# A nanobody against a DUF4258 domain, one mutation at a time

The patch to cover has an unusual feature at its heart: a tryptophan lying exposed on a strand, with a phenylalanine and an isoleucine close by. How do you dock a nanobody onto that greasy surface while also satisfying the charged residues around it?

The target is a DUF4258 domain-containing protein from Nitrososphaerota. The binder is a nanobody of 118 residues. Its structures and its binding outcomes alike are computed, so treat each one as a model's prediction and not as a laboratory result.

Target sequence: MSSPKRYSIRLTRHARLRSQQRDISEKQIESIINSPIETVYDPREDNYKSYGLAIHPYTKNQAYLLIVHSKFNTAVWIISVMWTTKGILKRYGFSTI

Starting nanobody: EVQLQASGGGLVQPGGSLRLSCAASGIDVRTAIMSWYRQAPGKQREVVATIMGRSFTDYQDSVEGRFTISRDMAKNTVYLQMNSLKPEDTAVYFCNAIPRSPGGGEYWGQGTQVTVSS

Predicted complex (target, then binder):
Amino acid sequence: MSSPKRYSIRLTRHARLRSQQRDISEKQIESIINSPIETVYDPREDNYKSYGLAIHPYTKNQAYLLIVHSKFNTAVWIISVMWTTKGILKRYGFSTI
Amino acid sequence: EVQLQASGGGLVQPGGSLRLSCAASGIDVRTAIMSWYRQAPGKQREVVATIMGRSFTDYQDSVEGRFTISRDMAKNTVYLQMNSLKPEDTAVYFCNAIPRSPGGGEYWGQGTQVTVSS
């Protein structure tokens, strides 16, 4: 059984603007942050990248959604969100792709 | 204990510049979320600028291009460079810190008054 505790999730203004521009819902962001397929650390930016699957609003098919985030205290701060591809995820070092 | 000491406010004419400083102790500005907030009379406190991680900065739309948040790691100090000041920038400015470590809380400095008037 997974932990019942959920992190509070806060979007930076940048992430909020990007989610609106890219038609990514806050519900989709929360779903992936709470249950990512894989999370990797980016030592260059000192943050994390998580990915999962979500329904793309235009194609109506599952697509890869990537979330850049960082944890401070008990909150996860969303820095950026984007639809992505398998090839781009491999370049970021995800092993389950 | 965490202490944040904000300074650098003052009276300035429209179009002028000010540099606010937030000297921190008990928290590392390199690893914390550091923000500047402001509160105008009769209004709610609002975030103006945030700096976190290696290079991420985020600004309120009304100040983007005019204000710059930065850190000096050696002095453990955060700055807000405010250029092209307008009367609507008049407010008490507050430094805010959220540490990376769990249970660290959220910390506020005392405010510093910025008044932009002809």

Residues are numbered sequentially along each chain shown, not by an antibody scheme.

On the target, the tryptophan is W77, and F72 and I79 are its greasy neighbours. R13 and H14 sit on a helix, E45 and D46 lie on another side, and N73 is in a loop. In the starting model, the binder's I33 (CDR1) packs on F72 and W77, M52 (CDR2) on F72, and F56 (CDR2) on T12, H14 and I79. D58 (CDR2) and D61 (framework) engage R13, while R100 (CDR3) forms a salt bridge with D46. Each mutant below is compared with the template, meaning the best design so far.

## D58E + G104Q

What does D58E, made together with G104Q, do to the binder's affinity for the target? It is predicted to raise it, so this mutant becomes the template.

D58, in CDR2, packs on the target's R13 and H14 and hydrogen-bonds to their backbone. E58 keeps those hydrogen bonds, but now packs on T12 and R13. In CDR3, residue 104 only grazes N73 before and after. Glutamate keeps the negative charge beside R13 and adds reach, which may help, though G104Q could contribute too.

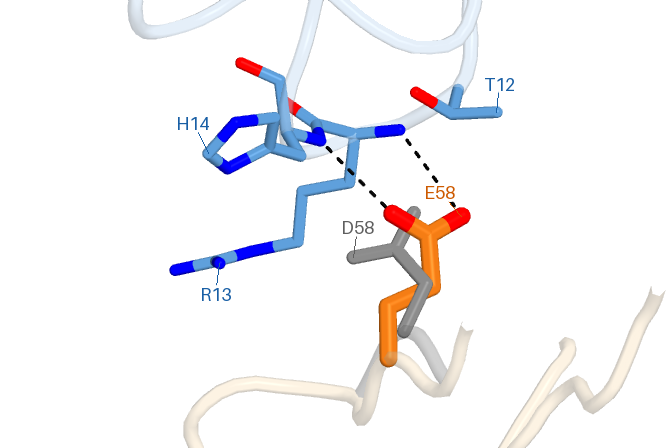
D58E beside the target's T12, R13 and H14, with the old side chain in gray, the new one in orange and the target's residues in blue. Throughout, dashed lines are the polar contacts of just the one model drawn; the text follows the consensus of the predictions, so the two can differ.

## S101W + Q104G + G105P

Should you expect S101W + Q104G + G105P to leave binding intact, or change it? Change it, much for the worse, according to the prediction. The template stays.

All three positions are in CDR3. In the template, S101 and Q104 lightly touch the target's N73, and the backbone of G105 hydrogen-bonds to it. The model cannot place the mutant reliably, so there are no new contacts to read. Proline restricts the backbone and tryptophan is very bulky, so either could disturb this loop; the trial cannot say which does.

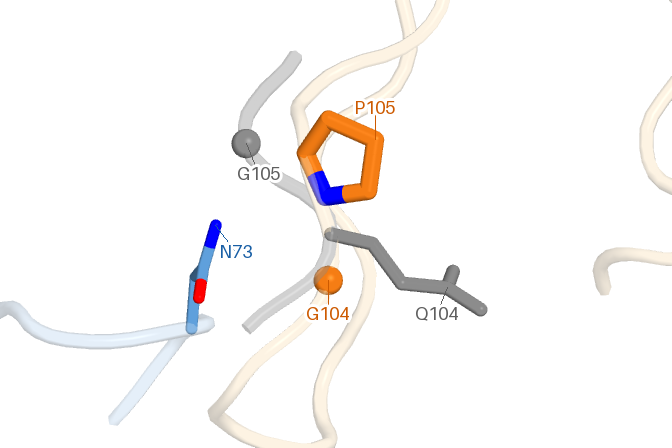
Q104G and G105P beside the target's N73.

## P99S

What does P99S do to the binding of the nanobody? It is predicted to impair it severely, and the template is kept.

P99 is in CDR3, where its backbone pairs with the backbone of the target's N73. With serine there, the model settles on no dependable arrangement. This is a single mutation, so the loss belongs to it, but the contacts don't explain why: the known bond is made by the backbone, not the side chain that changes.

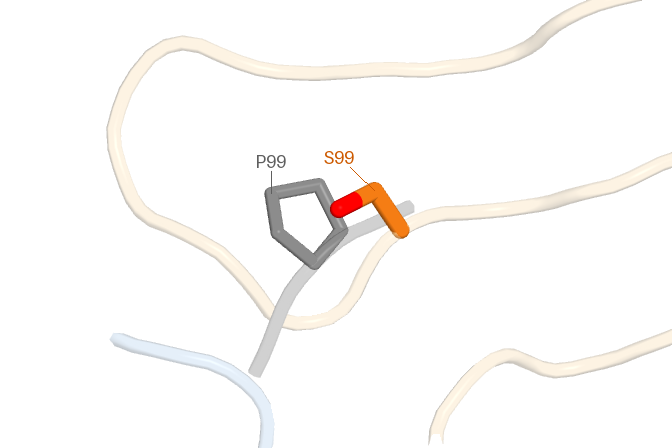
P99S on the binder, with no target residue close enough to be drawn.

## I33M

Can the I33M mutant out-bind the template? Yes, and by a large predicted margin. M33 is carried forward.

I33 sits in CDR1 and packs on the target's F72 and W77. M33 packs on the same two residues, and elsewhere R100 gains a hydrogen bond to the backbone of D46. Methionine is longer and more flexible than isoleucine while staying nonpolar, so it probably fits itself better to the two aromatic rings.

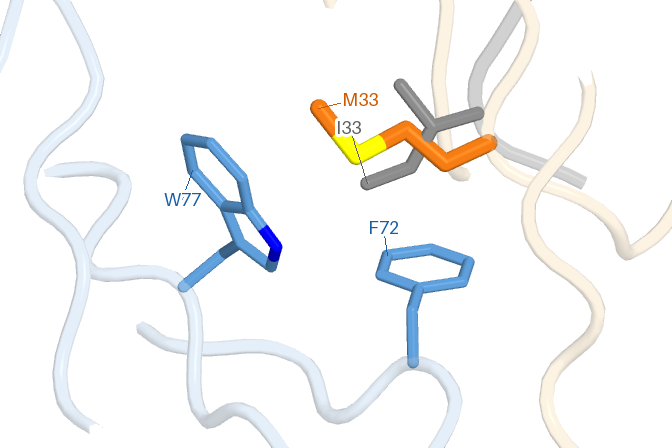
I33M beside the target's F72 and W77.

## S55N + R100Y

Would the S55N + R100Y mutant outcompete the template for the target? Plausibly not: it is predicted to lose heavily, and the template stands.

In CDR2, S55 hydrogen-bonds to the target's E45. In CDR3, R100 does much more: a salt bridge with D46, hydrogen bonds to the backbone of D46 and K71, packing on F72, and a backbone pairing with N73. The mutant has no trustworthy pose to compare. Tyrosine has no positive charge to offer D46, a likely cost, but S55N may share the blame.

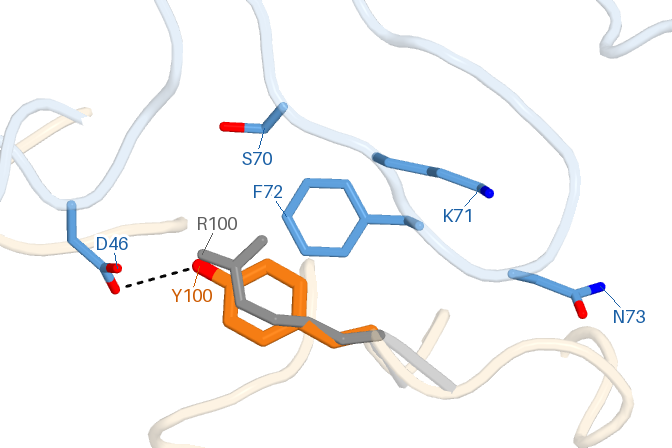
R100Y beside the target's D46, S70, K71, F72 and N73.

## S101A

What does S101A do to the binder's affinity? Nothing meaningful; the prediction holds steady, and the template is left as it was.

S101, in CDR3, only brushes the target's N73, and A101 does the same. The backbone of Q104 picks up a hydrogen bond to N73, with no visible benefit in the prediction. Serine's hydroxyl had no recorded bond to the target, so its removal probably costs little.

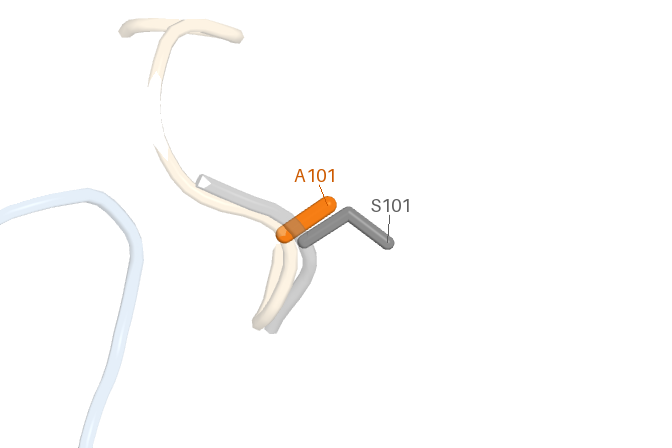
S101A on the binder, with no target residue close enough to be drawn.

## S55R + F56T

Is S55R + F56T likely to leave binding intact, or to change it? Change it, for the worse and by a lot, in the model's estimate. The template remains.

Both residues are in CDR2. The hydrogen bond from S55 to the target's E45 becomes a salt bridge from R55, which looks like a gain. Next door, F56 packs on T12, H14 and I79, whereas T56 only skims I79. Threonine is too small to replace the phenyl ring, and the new salt bridge evidently does not make up the difference.

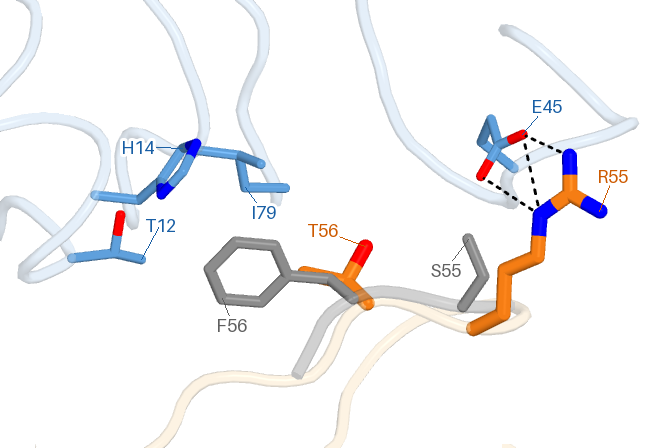
S55R and F56T beside the target's T12, H14, E45 and I79.

## P99Y + S101N

How does P99Y + S101N affect the binding of the nanobody? It is predicted to impair it, less drastically than the heaviest losses so far. The template is unchanged.

At these CDR3 positions little seems to move: Y99 keeps the backbone pairing with the target's N73, and N101 touches N73 as faintly as S101 did. The recorded loss is farther off, where M52 in CDR2 stops packing on I79. That may be part of the cost, but the contacts don't show how the mutations bring it about.

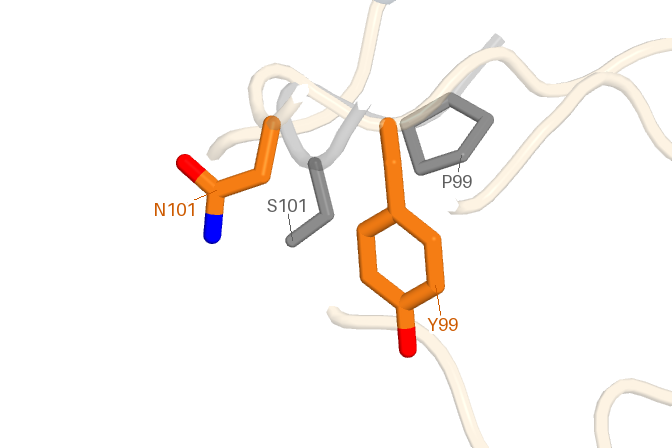
P99Y and S101N on the binder, with no target residue close enough to be drawn.

## M33V + Y59K + P99H

Can the M33V + Y59K + P99H mutant out-bind the template? No, it is predicted to fall far short, and the template is retained.

M33 in CDR1 covers the target's F72 and W77, Y59 in CDR2 lightly touches R13, and P99 in CDR3 pairs with N73 through its backbone. The mutant's own contacts cannot be modelled with confidence. Valine is shorter than methionine and lysine brings a positive charge near R13, so both are plausible liabilities, but three changes at once leave the cause open.

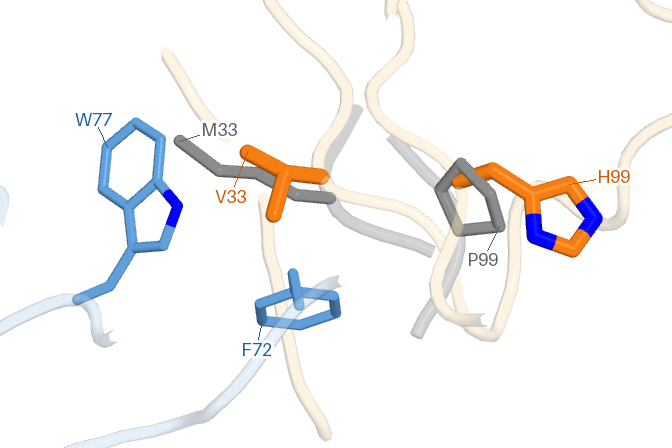
M33V and P99H beside the target's F72 and W77.

## T31F + F56Y + P102L

Would the T31F + F56Y + P102L mutant beat the template to the target? Plausibly it would lose, the model predicts, and the template holds.

Several contacts actually grow. Y56 in CDR2 keeps the packing of F56 on the target's T12, H14 and I79 and adds hydrogen bonds to T12 and the backbone of H14. L102 in CDR3 packs on Y7 and T74, and the backbone of Y59 bonds to R13. F31 in CDR1 only grazes D46 and F72. Against this, M52 leaves I79, R54 stops packing on R44, and E58 loses its bond to the backbone of H14. Those losses may outweigh the gains, but no single mutation can be blamed.

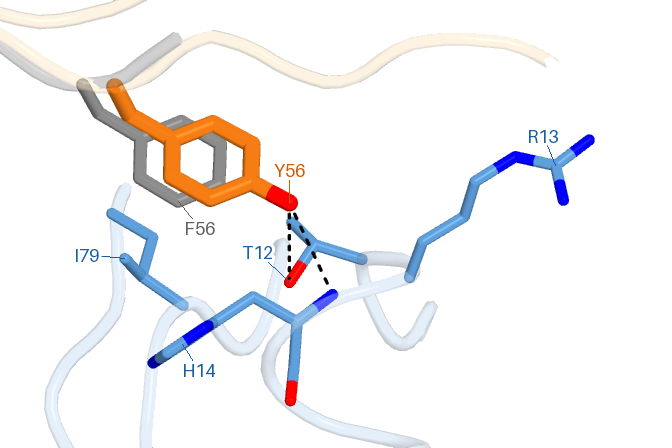
F56Y beside the target's T12, R13, H14 and I79.

## F56S + I98R

What does F56S + I98R do to the nanobody's affinity? It is predicted to lower it greatly. The template carries on.

F56 in CDR2 packs on the target's T12, H14 and I79, while S56 just touches I79. I98 in CDR3 packs on F72, while R98 barely meets it. R54 also stops packing on R44 and loses its backbone pairing with E45, and S55 loses its hydrogen bond to E45. Small or charged side chains are probably poor substitutes for greasy ones here, though the two effects are not separated.

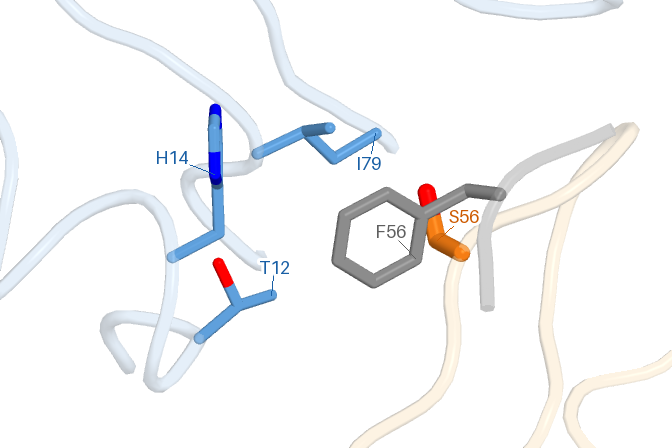
F56S beside the target's T12, H14 and I79.

## M52L + E58L + P99Y

Does M52L + E58L + P99Y leave binding intact, or change it? Change it, sharply for the worse, by the model's prediction. The template stays put.

In CDR2, M52 packs on the target's F72 and I79, and E58 packs on T12 and R13 while bonding to the backbone of R13 and H14. In CDR3, P99 makes its backbone pairing with N73. No convincing pose emerges for the mutant. Leucine can neither form E58's hydrogen bonds nor offer a charge to R13, a likely part of the loss, with the other two mutations still under suspicion.

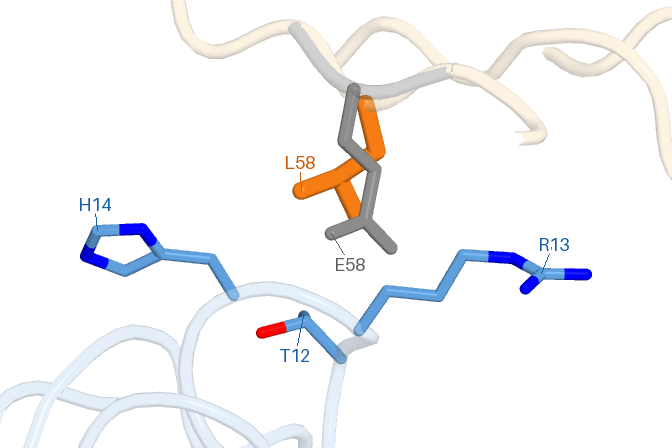
E58L, laid onto the earlier design's pose, beside the target's T12, R13 and H14.

## G103A

What does G103A do to the nanobody's binding? It is predicted to leave it unchanged, so the template is kept.

The backbone of G103, in CDR3, hydrogen-bonds to the target's N73. A103 holds no lasting contact with the target at all. Since the prediction does not suffer, that bond probably matters little by itself.

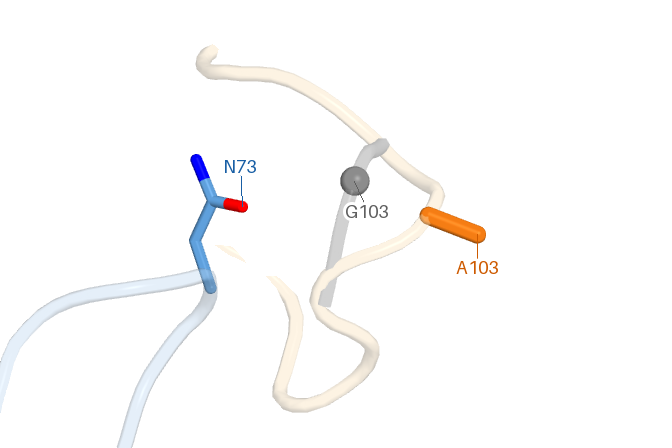
G103A beside the target's N73.

## M33Y + F56Q + G105L

Can the M33Y + F56Q + G105L mutant out-bind the template? No, it is expected to fall well short, and the template survives.

M33 in CDR1 packs on the target's F72 and W77, F56 in CDR2 on T12, H14 and I79, and G105 in CDR3 sits lightly against N73. The replacements cannot be positioned with any certainty. Glutamine puts a polar group where a nonpolar ring was, a probable handicap, but tyrosine and leucine may add their own.

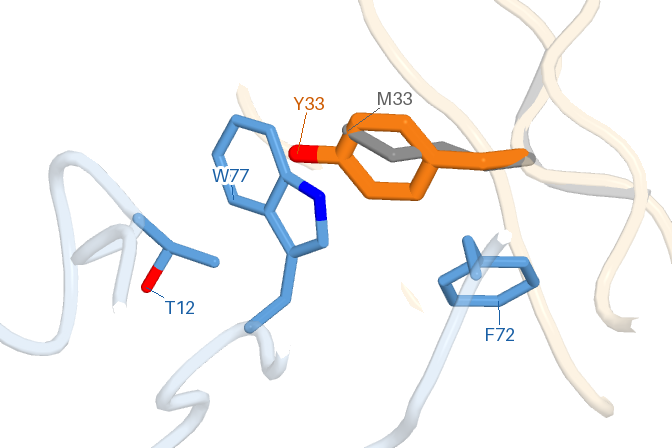
M33Y, laid onto the earlier design's pose, beside the target's T12, F72 and W77.

## G53L + F56Y

Would the G53L + F56Y mutant outcompete the template? Plausibly not; a heavy loss is predicted, and the template is untouched.

G53 in CDR2 merely brushes the target's E45 and D46, whereas L53 packs on F72 and I79. Y56 keeps T12 and H14 and gains a hydrogen bond to the backbone of H14, but gives up I79. Around them, M52 also loses I79, S55 loses its bond to E45, and E58 no longer packs on T12. The bulk of leucine probably crowds out neighbours that were already well placed.

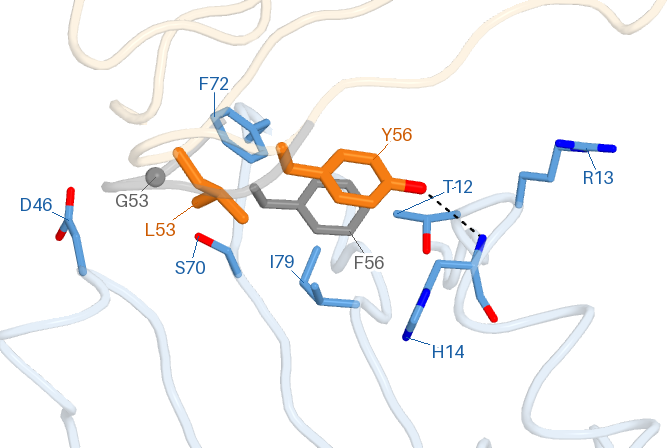
G53L and F56Y beside the target's T12, R13, H14, D46, S70, F72 and I79.

## G53E + S101G

What does G53E + S101G do to the binder's affinity? It is predicted to lower it by a large amount, so the template does not change.

E53 in CDR2 reaches the target's N47 and S70 with hydrogen bonds and packs on N47 and I79. In CDR3, the backbone of G101 pairs with K71 and N73, and I98 packs on N73. In exchange, S55 loses E45, and the backbones of R100 and G103 lose N73. Glutamate's negative charge near E45 and D46 is a likely drawback, but S101G may matter as well.

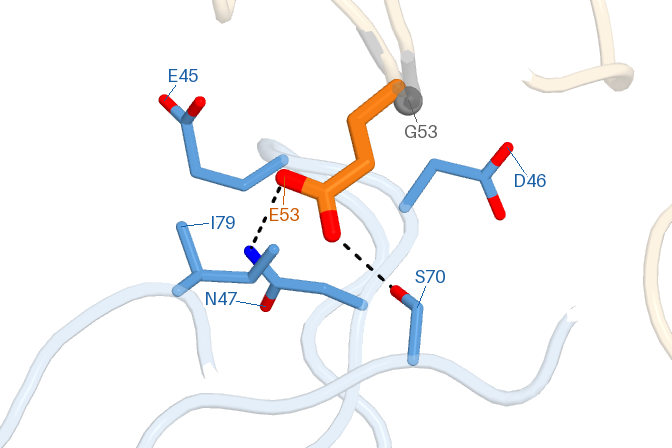
G53E beside the target's E45, D46, N47, S70 and I79.

## I98L + P99R + S101A

Should you expect I98L + P99R + S101A to leave binding intact, or change it? Change it, for the better, the model predicts. This mutant becomes the template.

All three are in CDR3. I98 packs on the target's F72, while L98 packs on F72, N73 and W77. R99 keeps the backbone pairing with N73. A101 now packs on Y7 and K71 and pairs with the backbone of K71. The backbones of R100 and G103 both let go of N73. Leucine's wider nonpolar contact is a likely help, but the trio is not separated; S101A made no difference when tried alone.

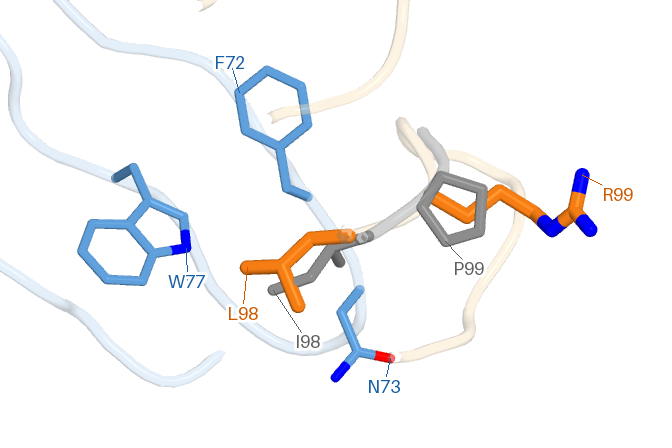
I98L and P99R beside the target's F72, N73 and W77.

## The best design

The overall best is this last template, carrying I33M, D58E, I98L, P99R, S101A and G104Q. It is predicted to bind far better than the starting nanobody.

Best design: EVQLQASGGGLVQPGGSLRLSCAASGIDVRTAMMSWYRQAPGKQREVVATIMGRSFTEYQDSVEGRFTISRDMAKNTVYLQMNSLKPEDTAVYFCNALRRAPGQGEYWGQGTQVTVSS

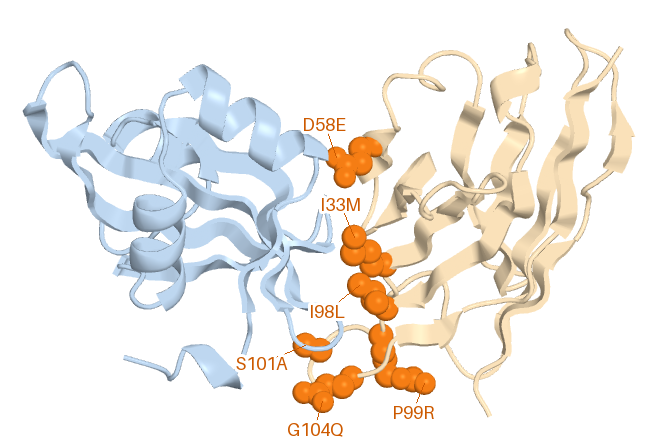
The whole final complex, with the target in pale blue, the binder in pale orange and the side chains that differ from the start as orange spheres.

## What this target wants from a binder

The predictions favor a nonpolar core over the target's F72, W77 and I79. Position 33 wants a long, flexible, nonpolar side chain: methionine beats isoleucine on its own, while valine and tyrosine appear only in losing combinations. Position 98 seems to suit leucine and not arginine, though neither was tested alone. M52 is best left in place, since M52L appears only in a mutant that fails.

Position 56 favors phenylalanine. Threonine, serine and glutamine all sit in mutants that lose heavily, and tyrosine loses twice in company, even where it gains hydrogen bonds.

Around that core, charge should be matched. Keep a negative side chain at 58 for R13, with glutamate the favored choice, and keep R100 for D46. S55 serves E45 well; asparagine and arginine there both come with large losses, though never alone.

Avoid filling G53: leucine and glutamate each accompany a steep drop. In CDR3, leave G105 alone, since proline and leucine there both belong to failing mutants, while G103 tolerates alanine. Position 101 accepts alanine, but tryptophan, asparagine and glycine are found only in losing mutants. Position 99 is the puzzle: serine alone is very damaging, yet arginine belongs to the best design, so test it together with its neighbours.

The broader lesson is that new contacts do not guarantee a better prediction. Before adding one, ask which existing contact it may displace.